# An antibody Fv against PhnG, substitution by substitution

The target was the phosphonate C-P lyase system protein PhnG from Jeotgalicoccus.

Target sequence: MKRKEWSALIARYGRDEAIEFFETHKNDLDFEVISGPELGLTMVKMREHAQNSLFYIGEVLITETKIRSGQTVGVGLIKGEDETFSLALSFIDLVNKCSEFTEEFNMMIEKLSAIEDENVKERTERILQTKVSFDMMND

Starting Fv, numbered sequentially along each chain: VH: EVQLQQSGTVLARPGASVKMSCEASGYTFTFYYIHWLKKRPGQGLEWIGTINTENGSTSYNQRFKGKAKLTAVTSTSTAYMELSSLTNEDSAVYYCTRSYALFPGSHRFDYWGQGTTLTVSS VL: DIQMTQTTSSLSASLGDRVTISCRASQDINNRLTWYQQKPDGTVKLLIYYASNLKSGVPSRFSGSGSGTDYSLTISNLEQEDVANYFCQQFYSLPLTFGGGTKLEIK

The two are predicted to dock like this:
Amino acid sequence: MKRKEWSALIARYGRDEAIEFFETHKNDLDFEVISGPELGLTMVKMREHAQNSLFYIGEVLITETKIRSGQTVGVGLIKGEDETFSLALSFIDLVNKCSEFTEEFNMMIEKLSAIEDENVKERTERILQTKVSFDMMND
Amino acid sequence: EVQLQQSGTVLARPGASVKMSCEASGYTFTFYYIHWLKKRPGQGLEWIGTINTENGSTSYNQRFKGKAKLTAVTSTSTAYMELSSLTNEDSAVYYCTRSYALFPGSHRFDYWGQGTTLTVSS
Amino acid sequence: DIQMTQTTSSLSASLGDRVTISCRASQDINNRLTWYQQKPDGTVKLLIYYASNLKSGVPSRFSGSGSGTDYSLTISNLEQEDVANYFCQQFYSLPLTFGGGTKLEIK
């Protein structure tokens, strides 16, 4: 699974799981914090379709952490103020780049994916039920 | 919504056996361990044991080995505890609870059943 | 077995108060400690895991601290809904063991 996919899954459904993963394994790997956890702002951009150009529409608070083991750097970026979660994400990024704890990570991702699938299924069923009712009324 | 629904109050005689249930709903049953706890008046909670709902593996508090037997049926998302050779000391409220099965020994109990009261008359 | 001790069995405080509930382990448990809240209706909620990590969805007025053998749960700005029994649990070694609980009431 690509980093973009698992990081989005964890950000949406897996905060406590990620923090527990970090707490469980943090002493089993030598690493150092090289920046953060620290608050920052990032610009929100929108692509203007007529000219295909970017322009800013606002700022979003983020928390960022960088850690290192040897030459490998892990980065944890989370929307909002959440230093503990940012640190946990940086550790997960680091261990994936180091191919450490792969089985435990895959188990966590599989379970979070099942939670996402169930949420999508429930939402889709509600939308389809509403659409059928409207279609029958409008005919 | 996650729910653990336990079976009702049990009255039993000394020496008998009882089997109580914990029916899970609102989540994928096999992704969580089920734990059983004992609560007697005036005493703290005691951990009885844990069952891996995926494969049926169990871990017991040594105090309850031979007393408690944990099982699970995945098709009905139900965990069971059987208590045997009942004595007055087994009179208690029994809880089931779950933990996220990341590792053997994960012990963050996020949802609890309502409890089953067992009374053993002497 | 690791004994978990909550010496205060009952605590009374006023709305808006800051209260601290203590839990002591009979040996070093290396922050393997969980705090739970049991409401009067019997429902149990997990508040804090690994001694200091706030469970998602739990109000930030709850916090956990401590290390080694001595741990604390702090509730700042006490609210009526905080009336409950609070107990700790160690998961450093089997068997899992629990504190006796501290019942919090509002004056």
């Amino acid at each position: 699974m690509k980093r973009k996919e698992w990081s989005a899954l964890i950000a949406r459904y897996g905060r406590d799981e990620a923090i527990e993963f970090f707490e469980t394994h943090k002493n089993d790997l030598d690493f150092e914090v090289i920046s953060g956890p620290e608050l920052g702002l990032t610009m929100v951009k929108m692509r203007e379709h007529a000219q295909n150009s970017l322009f800013y529409i606002g700022e979003v608070l983020i928390t960022e952490t960088k850690i290192r083991s040897g030459q490998t750097v892990g980065v944890g970026l989370i929307k909002g103020e959440d230093e503990t979660f940012s640190l946990a994400l940086s550790f997960i990024d680091l261990v994936n780049k180091c191919s450490e704890f792969t089985e435990e990570f895959n188990m966590m991702i599989e379970k979070l994916s099942a939670i996402e699938d169930e949420n999508v299924k429930e939402r889709t069923e509600r939308i389809l039920q509403t659409k059928v009712s409207f279609d029958m009324m409008n005919d | 919504e996650v729910q653990l629904q336990q079976s009702g109050t049990v009255l039993a005689r000394p020496g008998a056996s009882v089997k109580m249930s914990c029916e899970a709903s609102g989540y994928t049953f096999t992704f969580y361990y089920i734990h059983w706890l004992k609560k007697r008046p005036g005493q703290g909670l005691e951990w009885i044991g844990t069952i891996n709902t995926e494969n049926g593996s169990t871990s017991y508090n040594q105090r309850f080995k031979g007393k408690a037997k944990l099982t699970a049926v995945t098709s009905t998302s139900t965990a069971y505890m059987e208590l045997s050779s009942l004595t007055n000391e087994d009179s208690a409220v029994y809880y089931c609870t779950r933990s996220y099965a990341l590792f053997p020994g994960s012990h963050r109990f996020d949802y609890w059943g309502q409890g089953t009261t067992l009374t053993v008359s002497s | 077995d690791i004994q978990m001790t909550q010496t205060t069995s009952s605590l009374s405080a006023s709305l808006g108060d800051r209260v601290t509930i203590s839990c002591r382990a009979s040996q070093d448990i290396n922050n393997r400690l969980t705090w739970y809240q049991q409401k009067p209706d019997g429902t149990v909620k997990l508040l804090i895991y690994y001694a200091s990590n706030l469970k998602s969805g739990v109000p930030s007025r709850f916090s956990g601290s401590g290390s080694g053998t001595d741990y604390s749960l702090t509730i700042s700005n006490l609210e009526q809904e905080d009336v409950a029994n609070y107990f700790c649990q160690q998961f450093y070694s089997l068997p899992l063991t629990f504190g006796g609980g501290t019942k919090l009431e509002i004056k």

All structures and binding outcomes here came from a prediction model, not from measurement.

## The acidic patch around target E17

Step 1 tried heavy-chain R108→F + light-chain Y49→W + light-chain S56→P, and predicted binding was far weaker. Heavy-chain R108, in CDR-H3, had formed salt bridges with target E17 and E20, while light-chain framework residue Y49 and CDR-L2 residue S56 had hydrogen-bonded to target D16. The variant could not be placed reliably. Removing a positive charge and hydrogen-bond donors plausibly suited this acidic surface poorly, and the starting design remained the baseline.

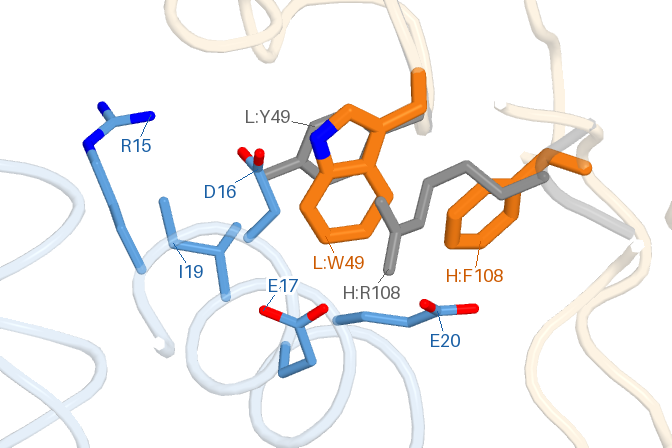
Light-chain Y49→W + heavy-chain R108→F overlaid on the baseline pose, with old side chains gray, new ones orange, and target R15, D16, E17, I19 and E20 blue. These views use one predicted model apiece and draw its polar contacts as dashes; the text goes by what most predictions agree on, which may be fewer bonds.

Step 2, heavy-chain Y100→M + A101→E, strengthened predicted binding and became the baseline. Methionine lay against target E17 and K111, as tyrosine had. Glutamate only grazed target M107 and K111, whereas alanine had made a backbone hydrogen bond to that lysine. These contacts did not explain the gain.

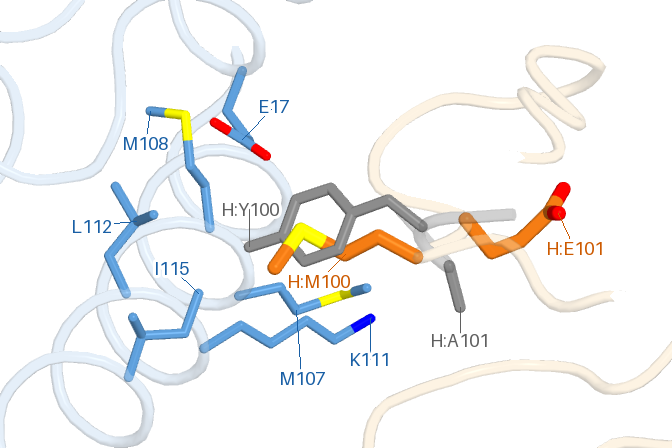
Heavy-chain Y100→M + A101→E beside target E17, M107, M108 and K111.

## The helical face around target T24

Step 3 introduced heavy-chain F31→E + F103→Y, which made predicted binding much weaker. The CDR-H1 phenylalanine at 31 had rested on target E110, K111 and A114, and the CDR-H3 phenylalanine at 103 on target E20, F21 and T24. No dependable pose emerged. Repulsion from target E110 or burial of the added hydroxyl could have been responsible.

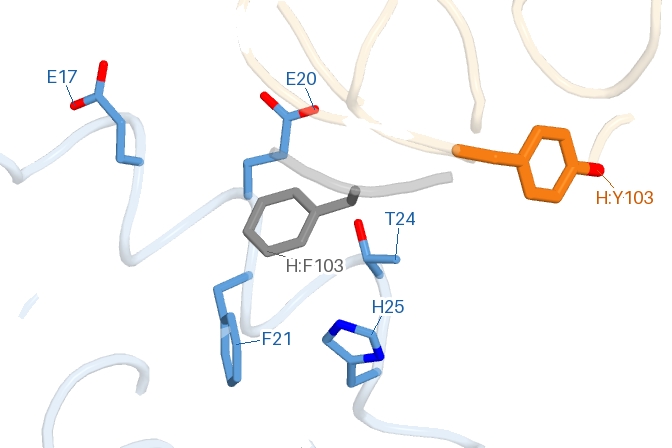
Heavy-chain F103→Y overlaid on the baseline pose near target E20, F21, T24 and H25.

With heavy-chain F103→I + light-chain Y50→F + light-chain N53→L in step 4, predicted binding was again far weaker. In CDR-L2, light-chain Y50 had hydrogen-bonded to target T24, and light-chain N53 to target E23. Neither new side chain could make such a bond, and isoleucine lacked the flat ring that had covered target F21. Any of these losses might have mattered, but the variant's placement was too uncertain to tell.

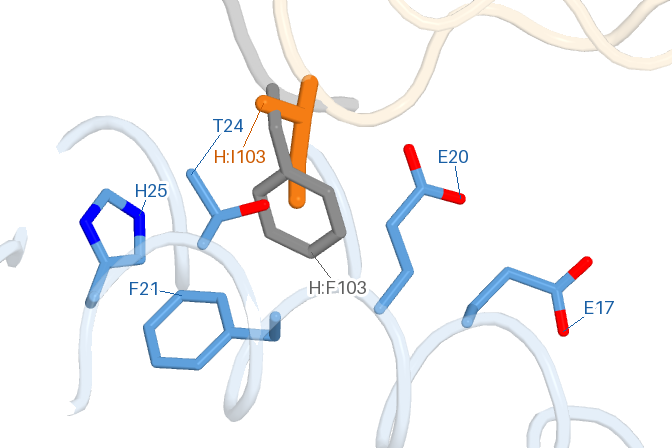
Heavy-chain F103→I with target E20, F21, T24 and H25.

## The flanks at target A114 and D16

Step 5 combined heavy-chain T28→I + heavy-chain E101→A + light-chain K55→Y, and predicted binding was stronger, so all three were carried forward. In CDR-H1, threonine had merely brushed target A114, whereas isoleucine settled against target A114 and I115, a natural match of nonpolar groups. The restored alanine recovered its backbone hydrogen bond to target K111. Light-chain position 55 traded a salt bridge with target D16 for packing against it.

Elsewhere, heavy-chain F31 reached target I115 and heavy-chain R108 reached target D16, while heavy-chain M100 lost target K111. Broader packing was a reasonable explanation, though no single substitution could take the credit.

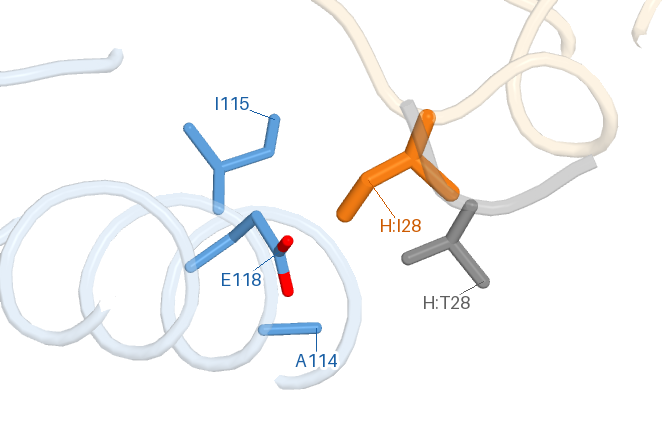
Heavy-chain T28→I beside target A114, I115 and E118.

Step 6, heavy-chain M100→F + light-chain S56→T, gave stronger predicted binding and a new baseline. Phenylalanine kept the contact with target E17 and regained target K111, perhaps by spanning the hydrocarbon stems of both side chains. Threonine retained serine's hydrogen bonds to target R15 and D16 and added a backbone bond to the aspartate. Heavy-chain F103 also picked up packing against target T24 and H25.

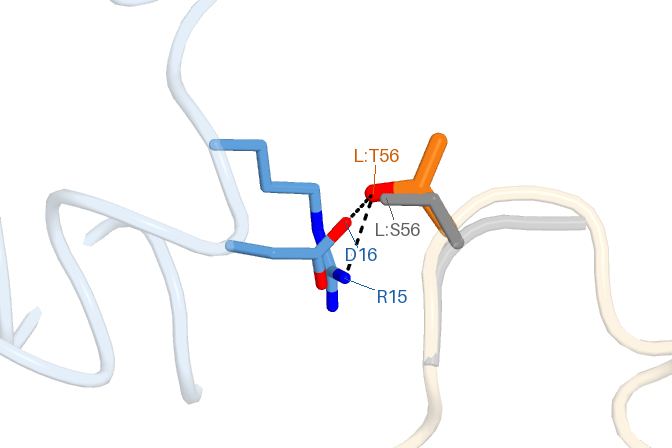
Light-chain S56→T beside target R15 and D16.

Step 7 brought heavy-chain F31→Y + heavy-chain S106→D + light-chain Y50→N, and predicted binding weakened sharply. Heavy-chain F31 had covered target K111, A114 and I115, and heavy-chain S106 had hydrogen-bonded to target E20. There was no trustworthy new pose, but aspartate may have repelled that glutamate, and asparagine may have been too short to replace tyrosine against target E23 and T24.

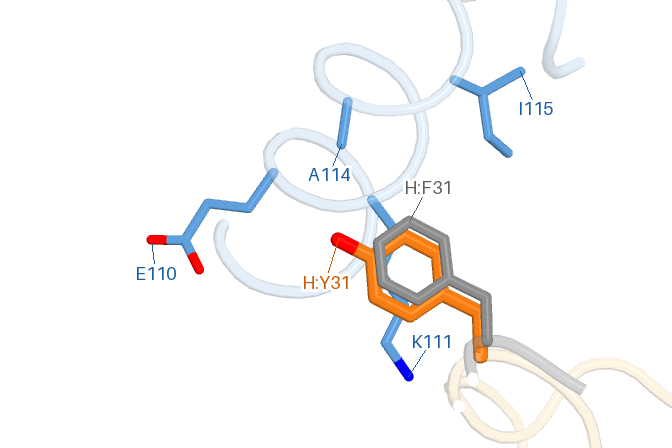
Heavy-chain F31→Y overlaid on the baseline pose near target E110, K111, A114 and I115.

In step 8, heavy-chain I28→T + heavy-chain P104→S + light-chain T56→S weakened predicted binding. Threonine gave up isoleucine's packing on target A114 and I115, and light-chain S56 held target D16 but lost R15. Heavy-chain position 104 made no lasting contact in either form, yet its neighbour F103 lost target T24 and H25. Proline might have helped to shape that loop.

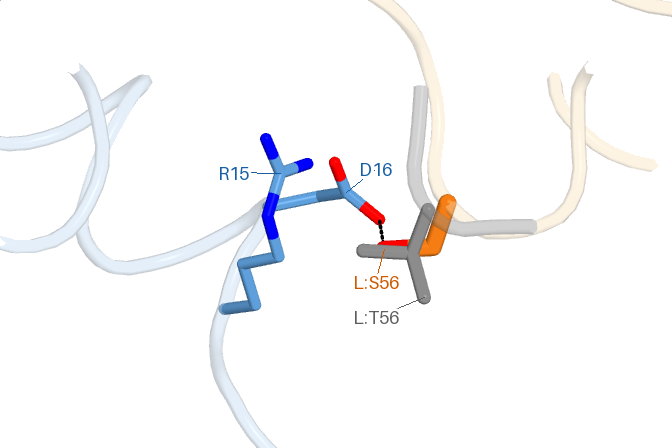
Light-chain T56→S with target R15 and D16.

Step 9 tried heavy-chain F31→Y + heavy-chain N55→D + light-chain T56→S, and predicted binding came out weaker. Tyrosine covered target K111, A114 and I115 just as phenylalanine had, and heavy-chain position 55, in CDR-H2, had no persistent partner before or after. Serine still bonded to target R15 and D16 but lacked threonine's backbone bond. That small difference left the cause uncertain.

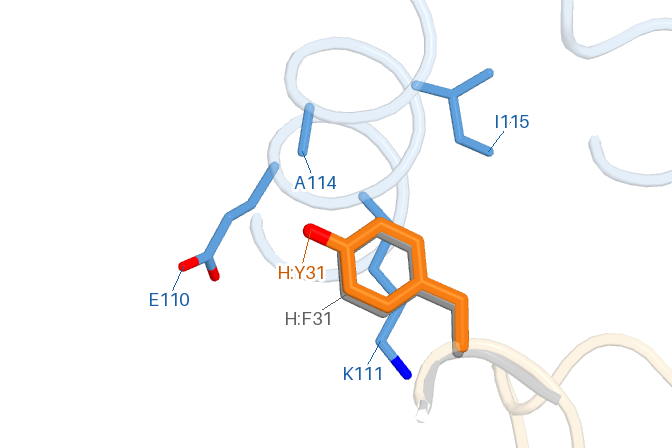
Heavy-chain F31→Y beside target E110, K111, A114 and I115.

## CDR-H3 between the target helices

For step 10, heavy-chain F100→H + light-chain Y50→N, predicted binding was far weaker. Phenylalanine had lain across target E17 and K111, while tyrosine had leaned on target E23 and bonded to T24. Smaller, more polar side chains perhaps filled these sites poorly, although the model gave no reliable arrangement to inspect.

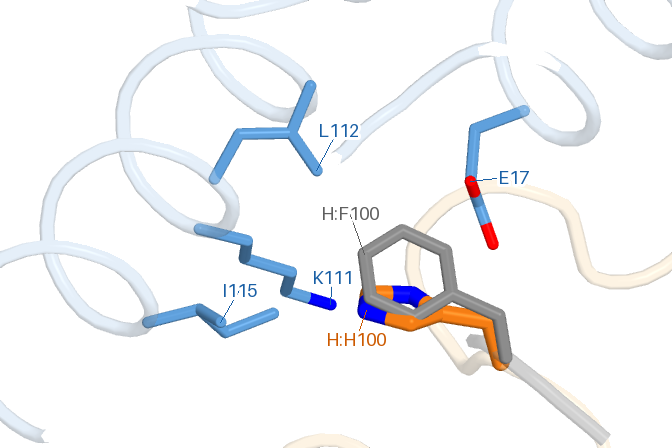
Heavy-chain F100→H overlaid on the baseline pose near target E17, K111, L112 and I115.

Step 11 paired heavy-chain F103→L + light-chain Y50→D and greatly weakened predicted binding. In this baseline, the phenylalanine touched target E20, F21, T24, H25 and E104. Leucine offered less surface, and aspartate put a negative charge where tyrosine had met target E23. Both explanations remained inferences, since the variant's position was unresolved.

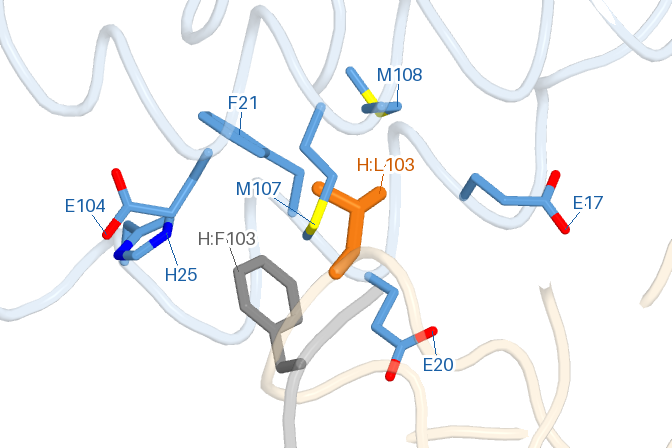
Heavy-chain F103→L overlaid on the baseline pose near target E20, F21, H25 and E104.

After heavy-chain L102→G + light-chain T56→S in step 12, predicted binding was weaker. Leucine had nestled against target E17 and M108, whereas glycine made a backbone-to-backbone hydrogen bond with the methionine. Heavy-chain F103 gained target M108 but lost T24 and H25. Serine kept threonine's bonds, so the contacts pointed tentatively to lost leucine packing and a rearranged loop.

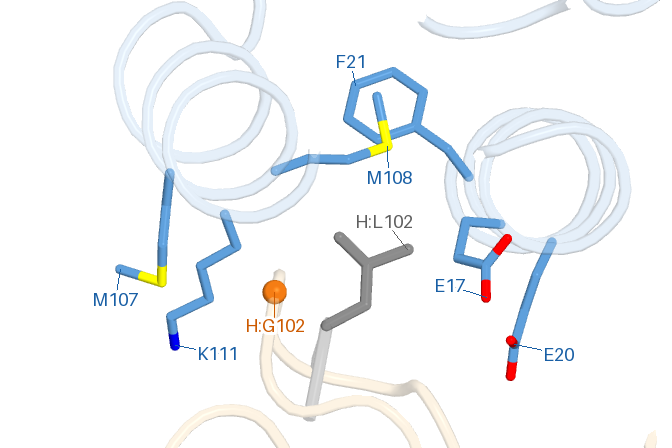
Heavy-chain L102→G among target E17, F21, M107, M108 and K111.

Step 13, heavy-chain F100→V + light-chain L54→D, also produced weaker predicted binding. Valine only skimmed target E17 and E20 and did not reach K111, although heavy-chain L102 gained target M107. Light-chain position 54 kept its backbone hydrogen bond to target R15. Valine may have been too short to bridge the helices, but a cost from the added charge could not be excluded.

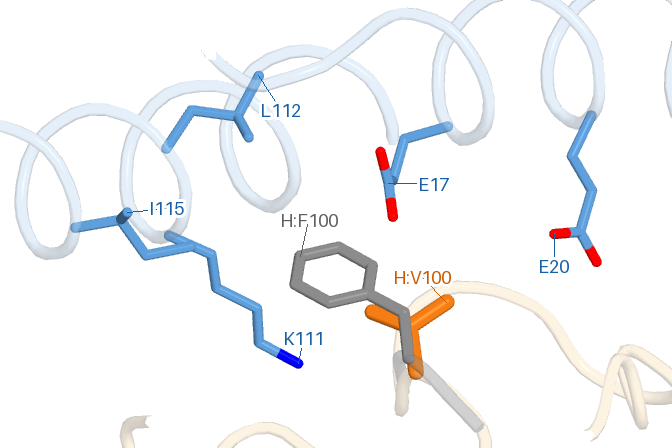
Heavy-chain F100→V beside target E17, E20 and K111.

Step 14 made heavy-chain I28→T + F100→M, and predicted binding was essentially unchanged, so the baseline stayed. Methionine spanned target E17 and K111 as phenylalanine had, suggesting that reach mattered more there than aromaticity. Threonine kept only a glancing touch on target A114. Heavy-chain F31 exchanged target I115 for E110, and heavy-chain F103 lost target H25. The isoleucine's extra packing therefore seemed dispensable in this combination.

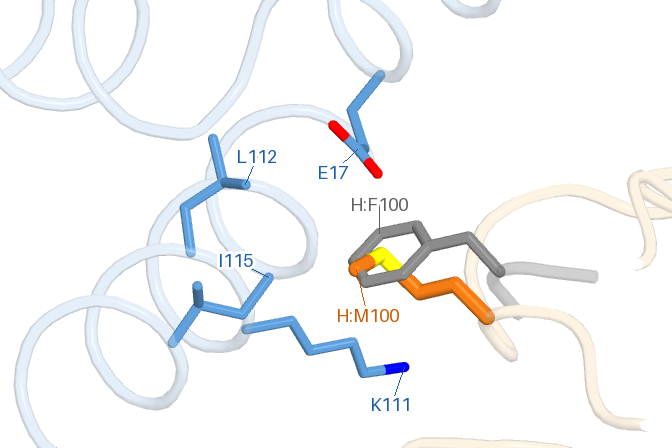
Heavy-chain F100→M beside target E17, K111, L112 and I115.

## The light chain along target D16 to T24

In step 15, light-chain Y49→F + Y50→V + T56→S left predicted binding weaker. Phenylalanine still rested on target D16 and I19, and valine on target E23, but the tyrosines' hydrogen bonds to target D16 and T24 were gone. Serine held target D16 and lost R15. With these packing partners preserved, the missing polar bonds were a likely cause.

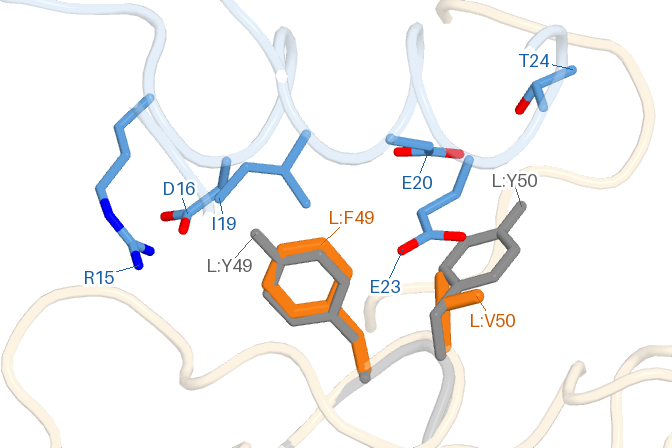
Light-chain Y49→F + Y50→V along target D16, I19, E23 and T24.

Step 16 tested heavy-chain F103→Q + light-chain Y50→H, and predicted binding was much weaker. Flexible, polar glutamine replaced the ring lying on target F21 and its neighbours, and histidine may have lacked tyrosine's reach to target T24. The complex was too uncertain for new contacts to be assigned.

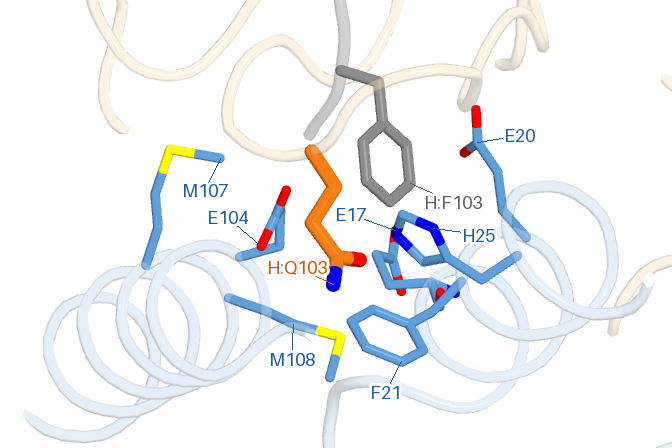
Heavy-chain F103→Q overlaid on the baseline pose near target E20, F21, H25 and E104.

With light-chain R32→F + Y55→F in step 17, predicted binding became far weaker. The CDR-L1 arginine had only just touched target E23, and the tyrosine had packed against target D16. The variant had no well-defined pose, and those modest contacts did not explain so large a drop. Losing a positive charge near an acidic helix was one possibility.

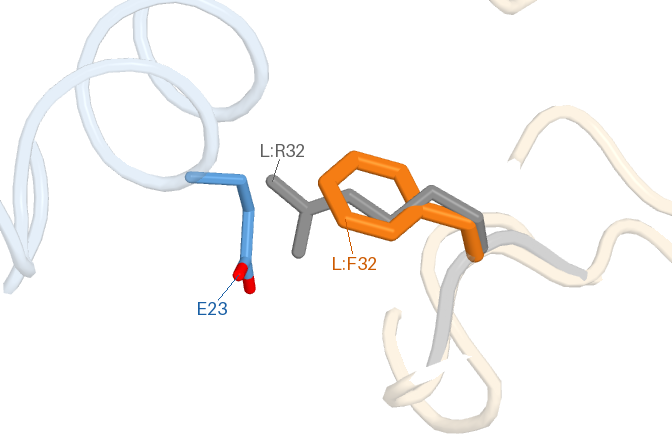
Light-chain R32→F overlaid on the baseline pose near target E23.

## The whole interface

The best design overall came from step 6. It differed from the start by heavy-chain T28→I + Y100→F and light-chain K55→Y + S56→T. Its interface was modelled with confidence, and its predicted binding was far stronger than that of the starting Fv.

Final Fv: VH: EVQLQQSGTVLARPGASVKMSCEASGYIFTFYYIHWLKKRPGQGLEWIGTINTENGSTSYNQRFKGKAKLTAVTSTSTAYMELSSLTNEDSAVYYCTRSFALFPGSHRFDYWGQGTTLTVSS VL: DIQMTQTTSSLSASLGDRVTISCRASQDINNRLTWYQQKPDGTVKLLIYYASNLYTGVPSRFSGSGSGTDYSLTISNLEQEDVANYFCQQFYSLPLTFGGGTKLEIK

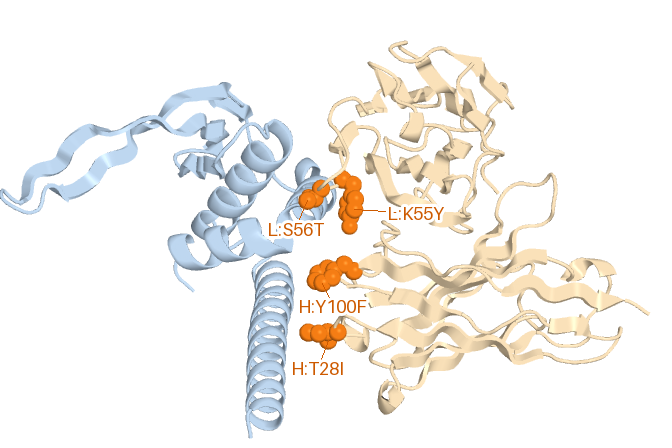
The final complex, with the target pale blue, the binder pale orange, and side chains that differ from the start as orange spheres.

The predictions favored a heavy chain that laid sizeable nonpolar side chains across the target's helices: F31 on target K111, A114 and I115, phenylalanine or methionine at 100 between target E17 and K111, L102 on target M108, and F103 around target F21. Heavy-chain I28 extended this surface without appearing essential. Heavy-chain R108 and S106 supplied a positive charge and a hydroxyl for the target's glutamates.

On the light chain, the predictions favored side chains that could pack and hydrogen-bond: Y49 at target D16, Y50 at target E23 and T24, N53 at target I19 and E23, and T56 at target R15 and D16. Light-chain Y55 added packing against that same aspartate.

They disfavored variants that shortened heavy-chain 100 or 102 to valine or glycine respectively, removed interface arginines or tyrosine hydroxyls, or added acids facing target E20 and E23. Every variant that replaced heavy-chain F103, light-chain Y50 or light-chain T56 had weaker predicted binding. Because substitutions always came in groups, these preferences were patterns across variants, and none was established for a residue alone.